# Designing a minibinder against UPF0102 protein EYQ54_06075

A phenylalanine on a strand of the bacterial UPF0102 protein EYQ54_06075 marks the target site, beside a helix rich in alanine, valine and arginine. The binder has 64 residues: a short leading loop and two helices. All structures and binding outcomes here come from computation, not measurement.

Target: MGYPRASSRCGPVEFTVTSQPPTGSRSPVSTPASASHLALGAEGEARAARYLESKGYRIVARNVRAGGVELDLILRRGRTVIFVEVKTRRSLRFGPPELAVNAPKRARLVVGAAAWLREHGRGIDRARFDVIAWQVRGRGEEEDQWHVRHFENAFEANE

Starting binder: QRELTIAELFRQMRRVLELFERELARAAARGGGDSEEFRRDRREFERLRDEFVELYREFARRNR

Structure prediction before any mutation:
Amino acid sequence: MGYPRASSRCGPVEFTVTSQPPTGSRSPVSTPASASHLALGAEGEARAARYLESKGYRIVARNVRAGGVELDLILRRGRTVIFVEVKTRRSLRFGPPELAVNAPKRARLVVGAAAWLREHGRGIDRARFDVIAWQVRGRGEEEDQWHVRHFENAFEANE
Amino acid sequence: QRELTIAELFRQMRRVLELFERELARAAARGGGDSEEFRRDRREFERLRDEFVELYREFARRNR
Repeated sequence: MGYPRASSRCGPVEFTVTSQPPTGSRSPVSTPASASHLALGAEGEARAARYLESKGYRIVARNVRAGGVELDLILRRGRTVIFVEVKTRRSLRFGPPELAVNAPKRARLVVGAAAWLREHGRGIDRARFDVIAWQVRGRGEEEDQWHVRHFENAFEANE
Repeated sequence: QRELTIAELFRQMRRVLELFERELARAAARGGGDSEEFRRDRREFERLRDEFVELYREFARRNR
């Protein structure tokens, strides 16, 4: 009996189902090429959470609804709360990442943030909106490479 | 400014809602006002505006 496969990383792999049967196998079955964009979005959010924790932010909520709006990640640092929108795309377009958060989406996000602060804003006296943008590149058979850009205060372009 | 005070956040909310309303007005002017997508967006705008008003009133009462 050899050693466990390195890619599994799971200790009890021998008597545990080998893959994630409940969630992964239940995906909405996309058609041939494109199921990956839904899975890619969920992976991007998970990666954003890990990235932000590595930068010292404390994540206090994920995928919550407030004011009838879904908010991707909410972080706290001291008396500041940061609302983070996560965007992920498989793209080779060079140039600045797209910040296409149009006015309807911005309106939803700011109202959702204010609603969340009404319920959870004790000790908070400042707020910020950030975007985490992932660009995902795969070349041939190589594992995907994920490149992060973190745009602080992403809704304050020019006044 | 990297971080907004809560009062500045409410001012930003008002401005963003104004932009959304302007986009709805432009869509209606282009003849899109009869679509289901437009009606859905208009209802969403009205809901967000009403929520903003209530949140702002509560903020104003508590901002002491």

Each candidate mutates the best design so far, initially the starting binder, and is compared with it.

## F10R and E44L

Binder F10 rests on target A114, and E44 forms a salt bridge with target R108. The candidate is predicted to bind much more weakly and is dropped. R10 finds no steady partner, while L44 touches R108 but cannot pair with its charge. Either loss could be responsible.

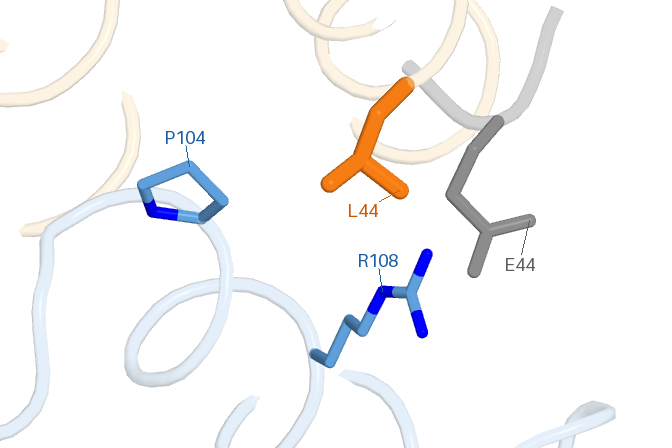
E44L near target P104 and R108, with the old side chain gray, the new one orange and target residues blue. Only one of the repeated predictions is pictured each time, with dashes for its possible hydrogen bonds; the text follows the consensus of the predictions, so the two can differ.

## T5I, I6M, F20L and R47M

T5 grazes target D125 and R126, where I6 packs. F20 lies on target P104 and A107, and R47 hydrogen-bonds to the target backbone at G67 and G68. Predicted binding is far weaker. No reliable pose emerges, so contacts cannot identify the cause.

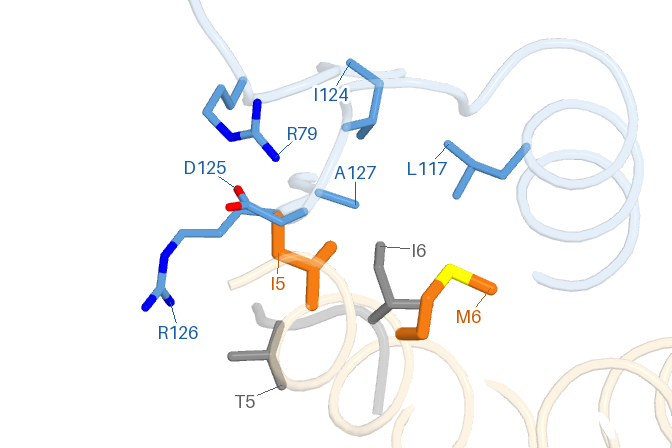
T5I and I6M laid onto the earlier pose, near target D125 and R126.

## R2D, E3K, V16L and R47E

R2 makes a backbone hydrogen bond to target N153, and E3 pairs with target R77 and R128. V16 touches target R106 and A107, while R47 holds the target's glycine loop. This candidate is predicted to bind much more weakly, with no dependable placement. A lysine among target arginines is one plausible cause.

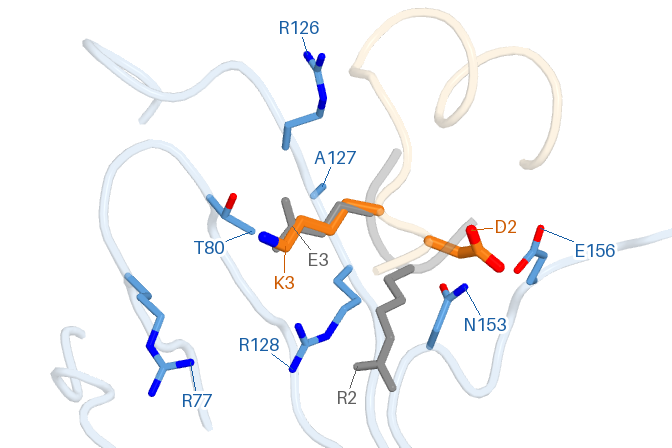
E3K and R2D near target R77, R128 and N153.

## E23M and E58D

E23 only brushes target A103 and P104, and E58 pairs with target R118. The pair is predicted to bind more tightly and is carried forward. M23 packs on P104, D58 keeps the salt bridge, and binder I6 gains a backbone hydrogen bond with target D125. Methionine probably suits the nonpolar proline ring, though its contribution is not isolated.

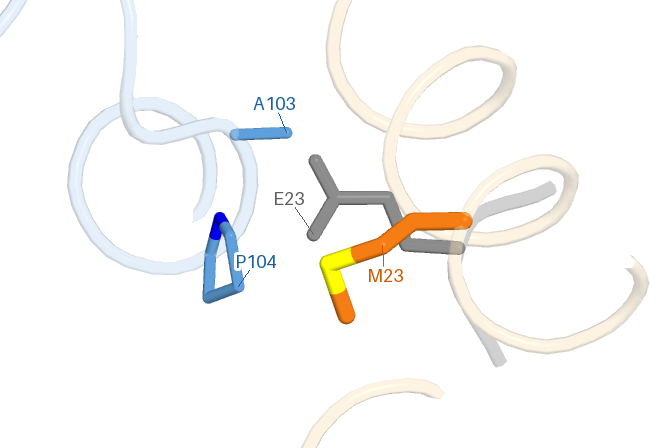
E23M beside target A103 and P104.

## E44W and D58M

Binder E44 and D58 form salt bridges with target R108 and R118, respectively. With both replaced, the design is predicted to bind much more weakly. W44 and M58 still touch the arginines, but the pose shifts. Nonpolar contact seems a poor substitute for charge pairing here.

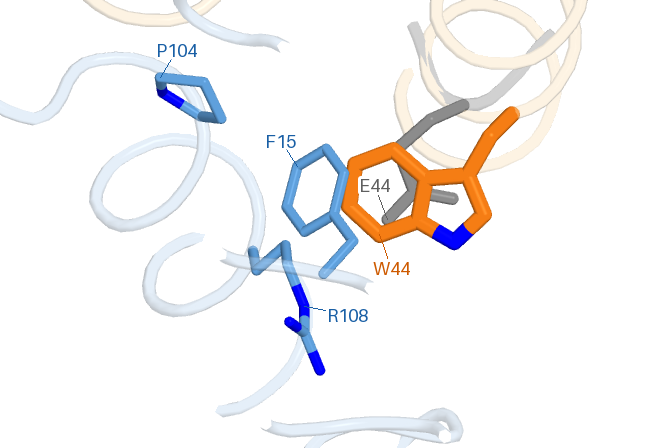
E44W near target P104 and R108, with the old binder laid onto the new pose.

## E3D and L9F

E3 touches target T80 and R126 and pairs with R128, while L9 reaches only target F129. Tighter binding is predicted, making this the best design so far. D3 keeps the salt bridge, and F9 spreads across target F83, A113, L117, A127, R128 and F129. The ring likely fills a hydrophobic pocket between helix and strands, although D3 may also help. Binder Q12 gains a hydrogen bond to target N153.

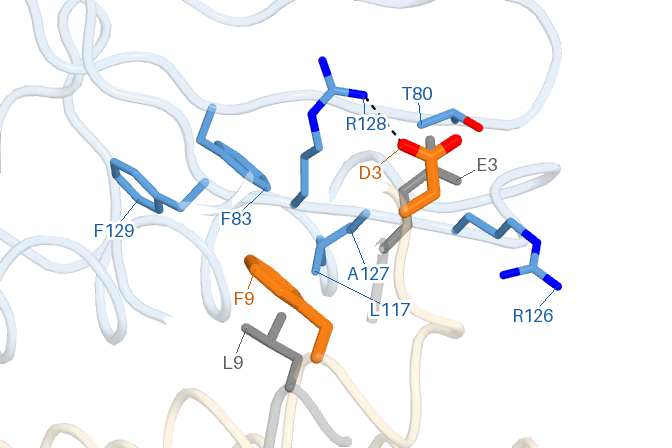
E3D and L9F among target T80, F83, L117, R128 and F129.

## L4A and L48F

L4 shares a backbone hydrogen bond with target A127, and L48 sits on target A107, R108 and V111. The candidate is predicted to bind far more weakly. Both new residues keep those contacts, but the pose moves and the binder loses its links to target E152 and N153. The ring may be too bulky against the target helix.

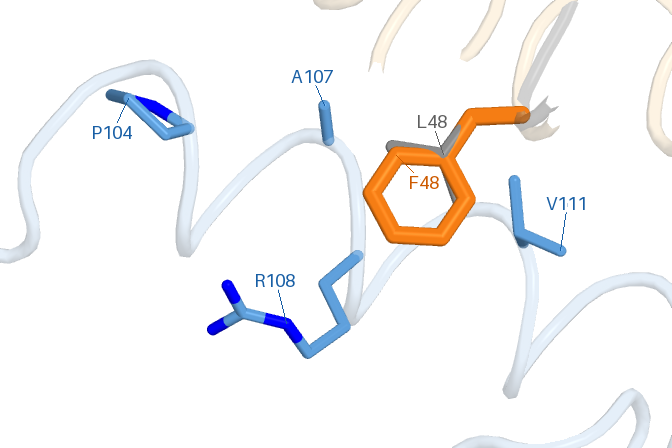
L48F against target A107, R108 and V111, with the old binder laid onto the new pose.

## M13W and L19F

M13 covers target V110 and A114, whereas L19 has no steady partner. Predicted binding weakens sharply. W13 adds target A113 and L117, and F19 reaches target A103, but binder F9 loses target F129. Tryptophan may crowd the pocket that F9 occupies.

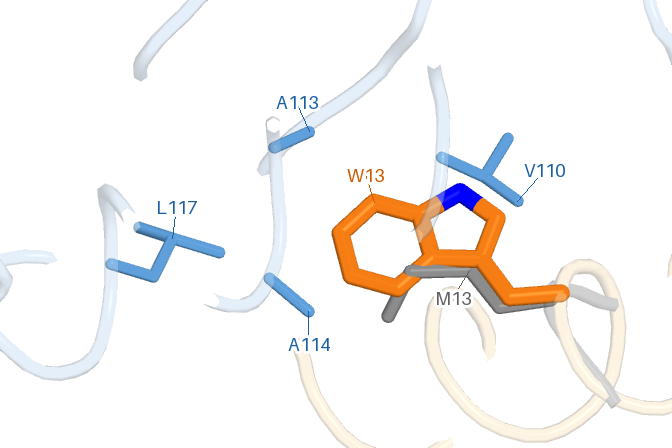
M13W near target V110, A114 and L117, with the old binder laid onto the new pose.

## Q12Y and V16L

Q12 hydrogen-bonds to target N153 and touches F155, and V16 packs on target R106 and V110. The design is predicted to bind much more weakly and has no trustworthy pose. Both side chains grow, so crowding is possible, but no contacts confirm it.

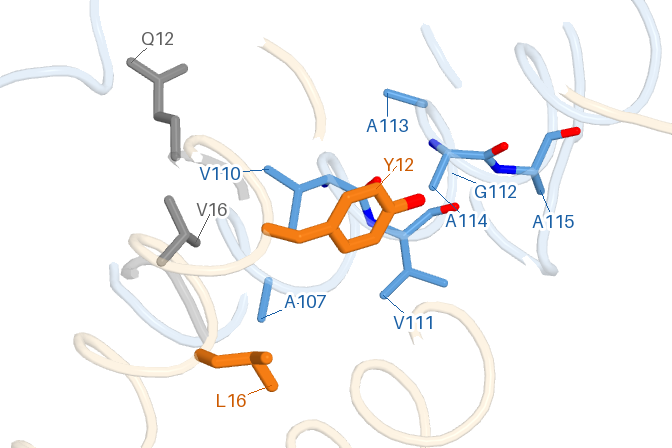
Q12Y and V16L laid onto the earlier pose, near target A107, V110 and A114.

## I6Y, Q12E, V16M and L19I

I6 lies along target I124, D125 and R126. Q12 holds target N153, V16 touches target R106 and V110, and L19 is free. Much weaker binding is predicted. In a shifted pose, Y6 reaches target L117 and G121, M16 keeps its partners and I19 meets target E159. E12 loses the N153 bond, perhaps because glutamate lacks glutamine's donor group.

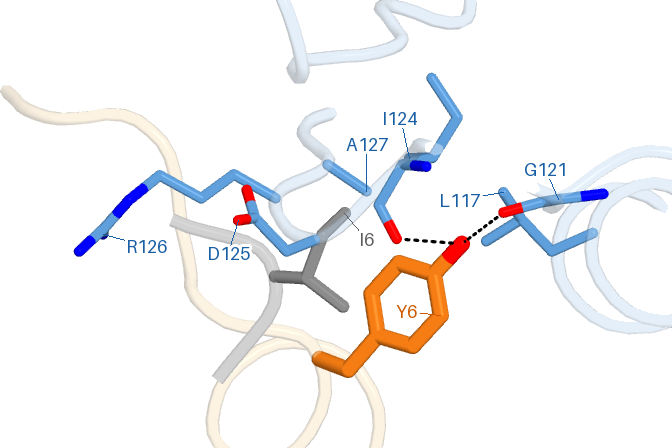
I6Y near target L117, G121, I124 and D125.

## Q12N, E44Q, L48A and F52L

Q12 bonds to target N153, and E44 pairs with target R108. On the target helix, L48 covers A107, R108 and V111, and F52 touches A114. This set is predicted to bind far more weakly. N12 switches to the target backbone at F155 and A157, and L52 to target V110. Q44 and A48 hardly reach the target, suggesting that helix 2 loses both charge pairing and packing.

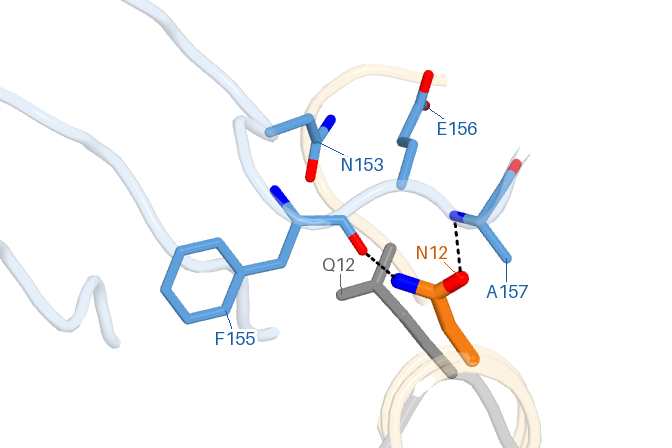
Q12N near target N153, F155 and A157.

## F10I and L19A

F10 touches target A114, and L19 makes no lasting contact. The candidate is predicted to bind much more weakly, without a reliable pose. Losing the aromatic ring is the likelier cause, though this is an inference.

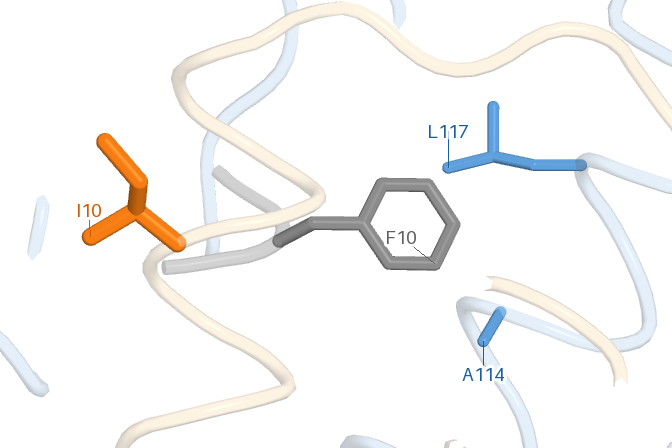
F10I laid onto the earlier pose, near target A114 and L117.

## L55A and R57A

L55 packs on target A114, A115 and R118, while R57 has no steady partner. Predicted binding is about the same, and the mutations are not kept. A55 still touches A114 and R118, and A57 stays free. A new salt bridge from binder E54 to target R118 may offset the lost packing.

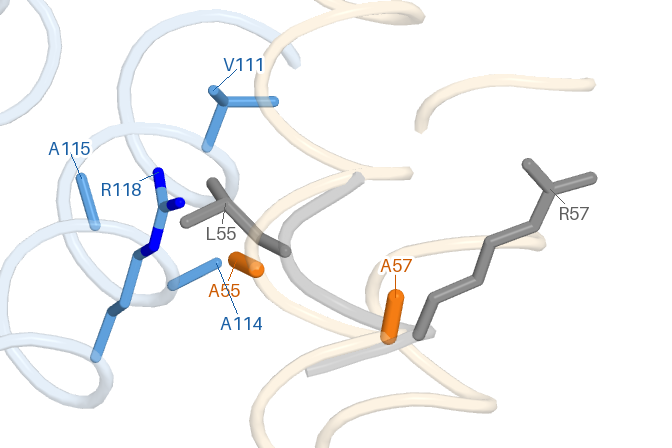
L55A and R57A near target A114, A115 and R118.

## M13E and R15T

M13 lies on target V110 and A114, and R15 skims target N158. The design is predicted to bind far more weakly. E13 keeps only V110, and T15 grazes target A157. Placing a carboxylate on this hydrophobic surface is probably costly.

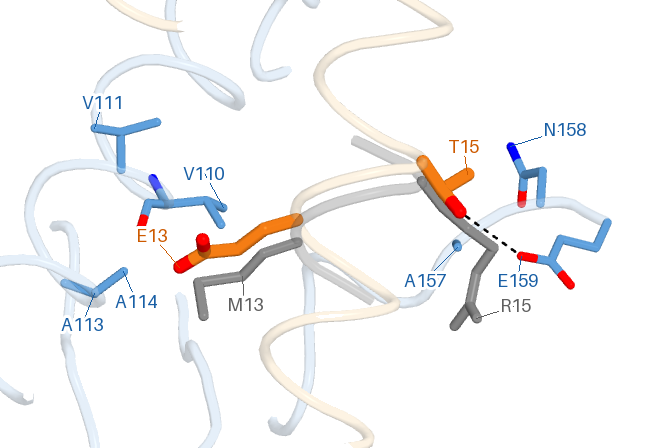
M13E and R15T near target V110, A114, A157 and N158.

## R2K and L48Y

R2 now pairs with target E152, and L48 covers target A107, R108 and V111. Weaker binding is predicted. K2 touches E152 and N153 without a salt bridge. Y48 keeps leucine's partners, but binder E44 stops packing on R108, again hinting that a ring fits poorly here.

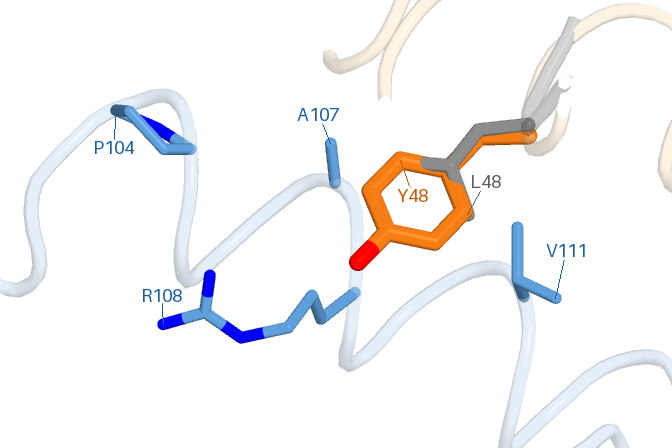
L48Y against target A107, R108 and V111.

## R2P, L19I, E44S and L55R

R2 and E44 pair with target E152 and R108, respectively. L19 is free, and L55 touches target A114, A115 and R118. The candidate is predicted to bind more weakly. P2 packs on target R128 and E152, I19 grazes target A103, S44 loses contact and R55 leaves R118. The missing salt bridges are a likely cause.

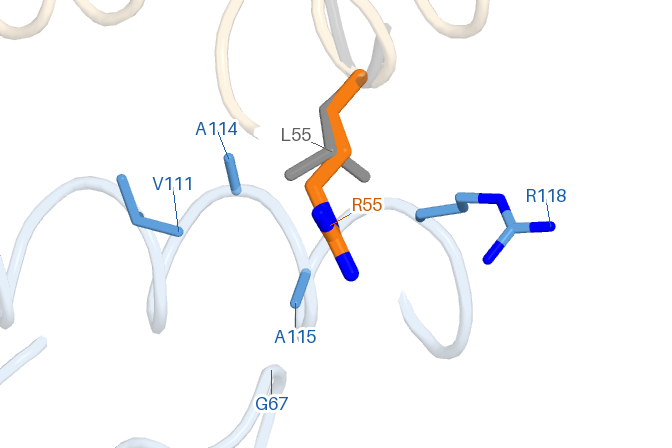
L55R near target A114, A115 and R118.

## T5P, I6L, F10Y and V53E

T5 brushes target D125 and R126, I6 packs on target I124 through R126, F10 touches target A114, and V53 is free. This design is predicted to bind more tightly and becomes the best design so far. P5 packs on R126, L6 and Y10 both reach target L117, and E53 stays free. Binder D3 moves its salt bridge to R126. Covering L117 and stiffening the loop may both help, but neither is tested alone.

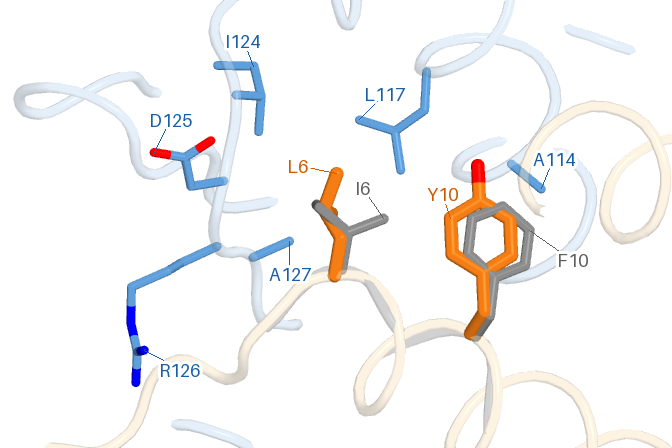
I6L and F10Y near target A114, L117, I124 and D125.

## Y10V and L55G

Y10 touches target L117, and L55 rests on target A114, A115 and R118. The pair is predicted to bind more weakly and is dropped. V10 loses contact, G55 scarcely reaches R118, and binder L6 leaves L117. Valine is probably too short, and glycine may destabilize helix 2.

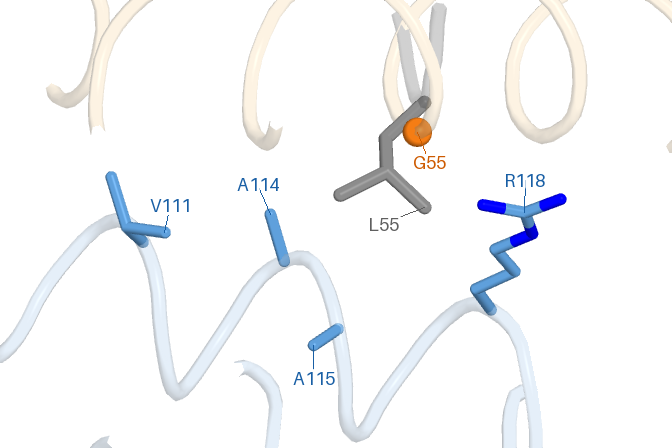
L55G near target A114, A115 and R118.

## What this target wants

The best design overall carries E3D, T5P, I6L, L9F, F10Y, E23M, V53E and E58D. It is predicted to bind much more tightly than the starting binder, with a confidently modelled interface.

Final binder: QRDLPLAEFYRQMRRVLELFERMLARAAARGGGDSEEFRRDRREFERLRDEFEELYRDFARRNR

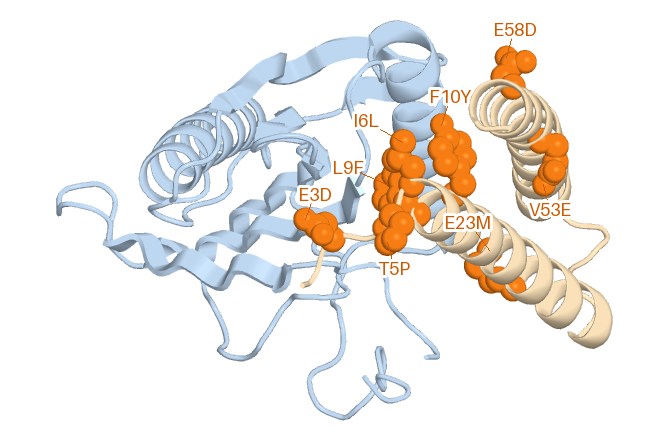
The final complex, with the target pale blue, the binder pale orange and side chains that differ from the start as orange spheres.

The predictions favor a hydrophobic center: binder F9 between target F83, L117 and F129, with L6 and an aromatic residue at position 10 beside L117. Binder M13, V16 and L48 cover the target helix with moderately sized nonpolar side chains, while F20 and M23 cover target P104. Position 55 appears to tolerate alanine.

Around this center, the predictions favor acids at binder positions 3, 44 and 58, facing target R126 or R128, R108 and R118, respectively. They also favor binder R2 near target E152, Q12 bonded to target N153, and backbone hydrogen bonds from binder L4 and L6 to target A127 and D125.

They disfavor removing those acids, losing the ring at position 10, placing charge or tryptophan at 13, enlarging 16, and putting a ring or alanine at 48. Every candidate combines mutations, so these single-position preferences remain inferences.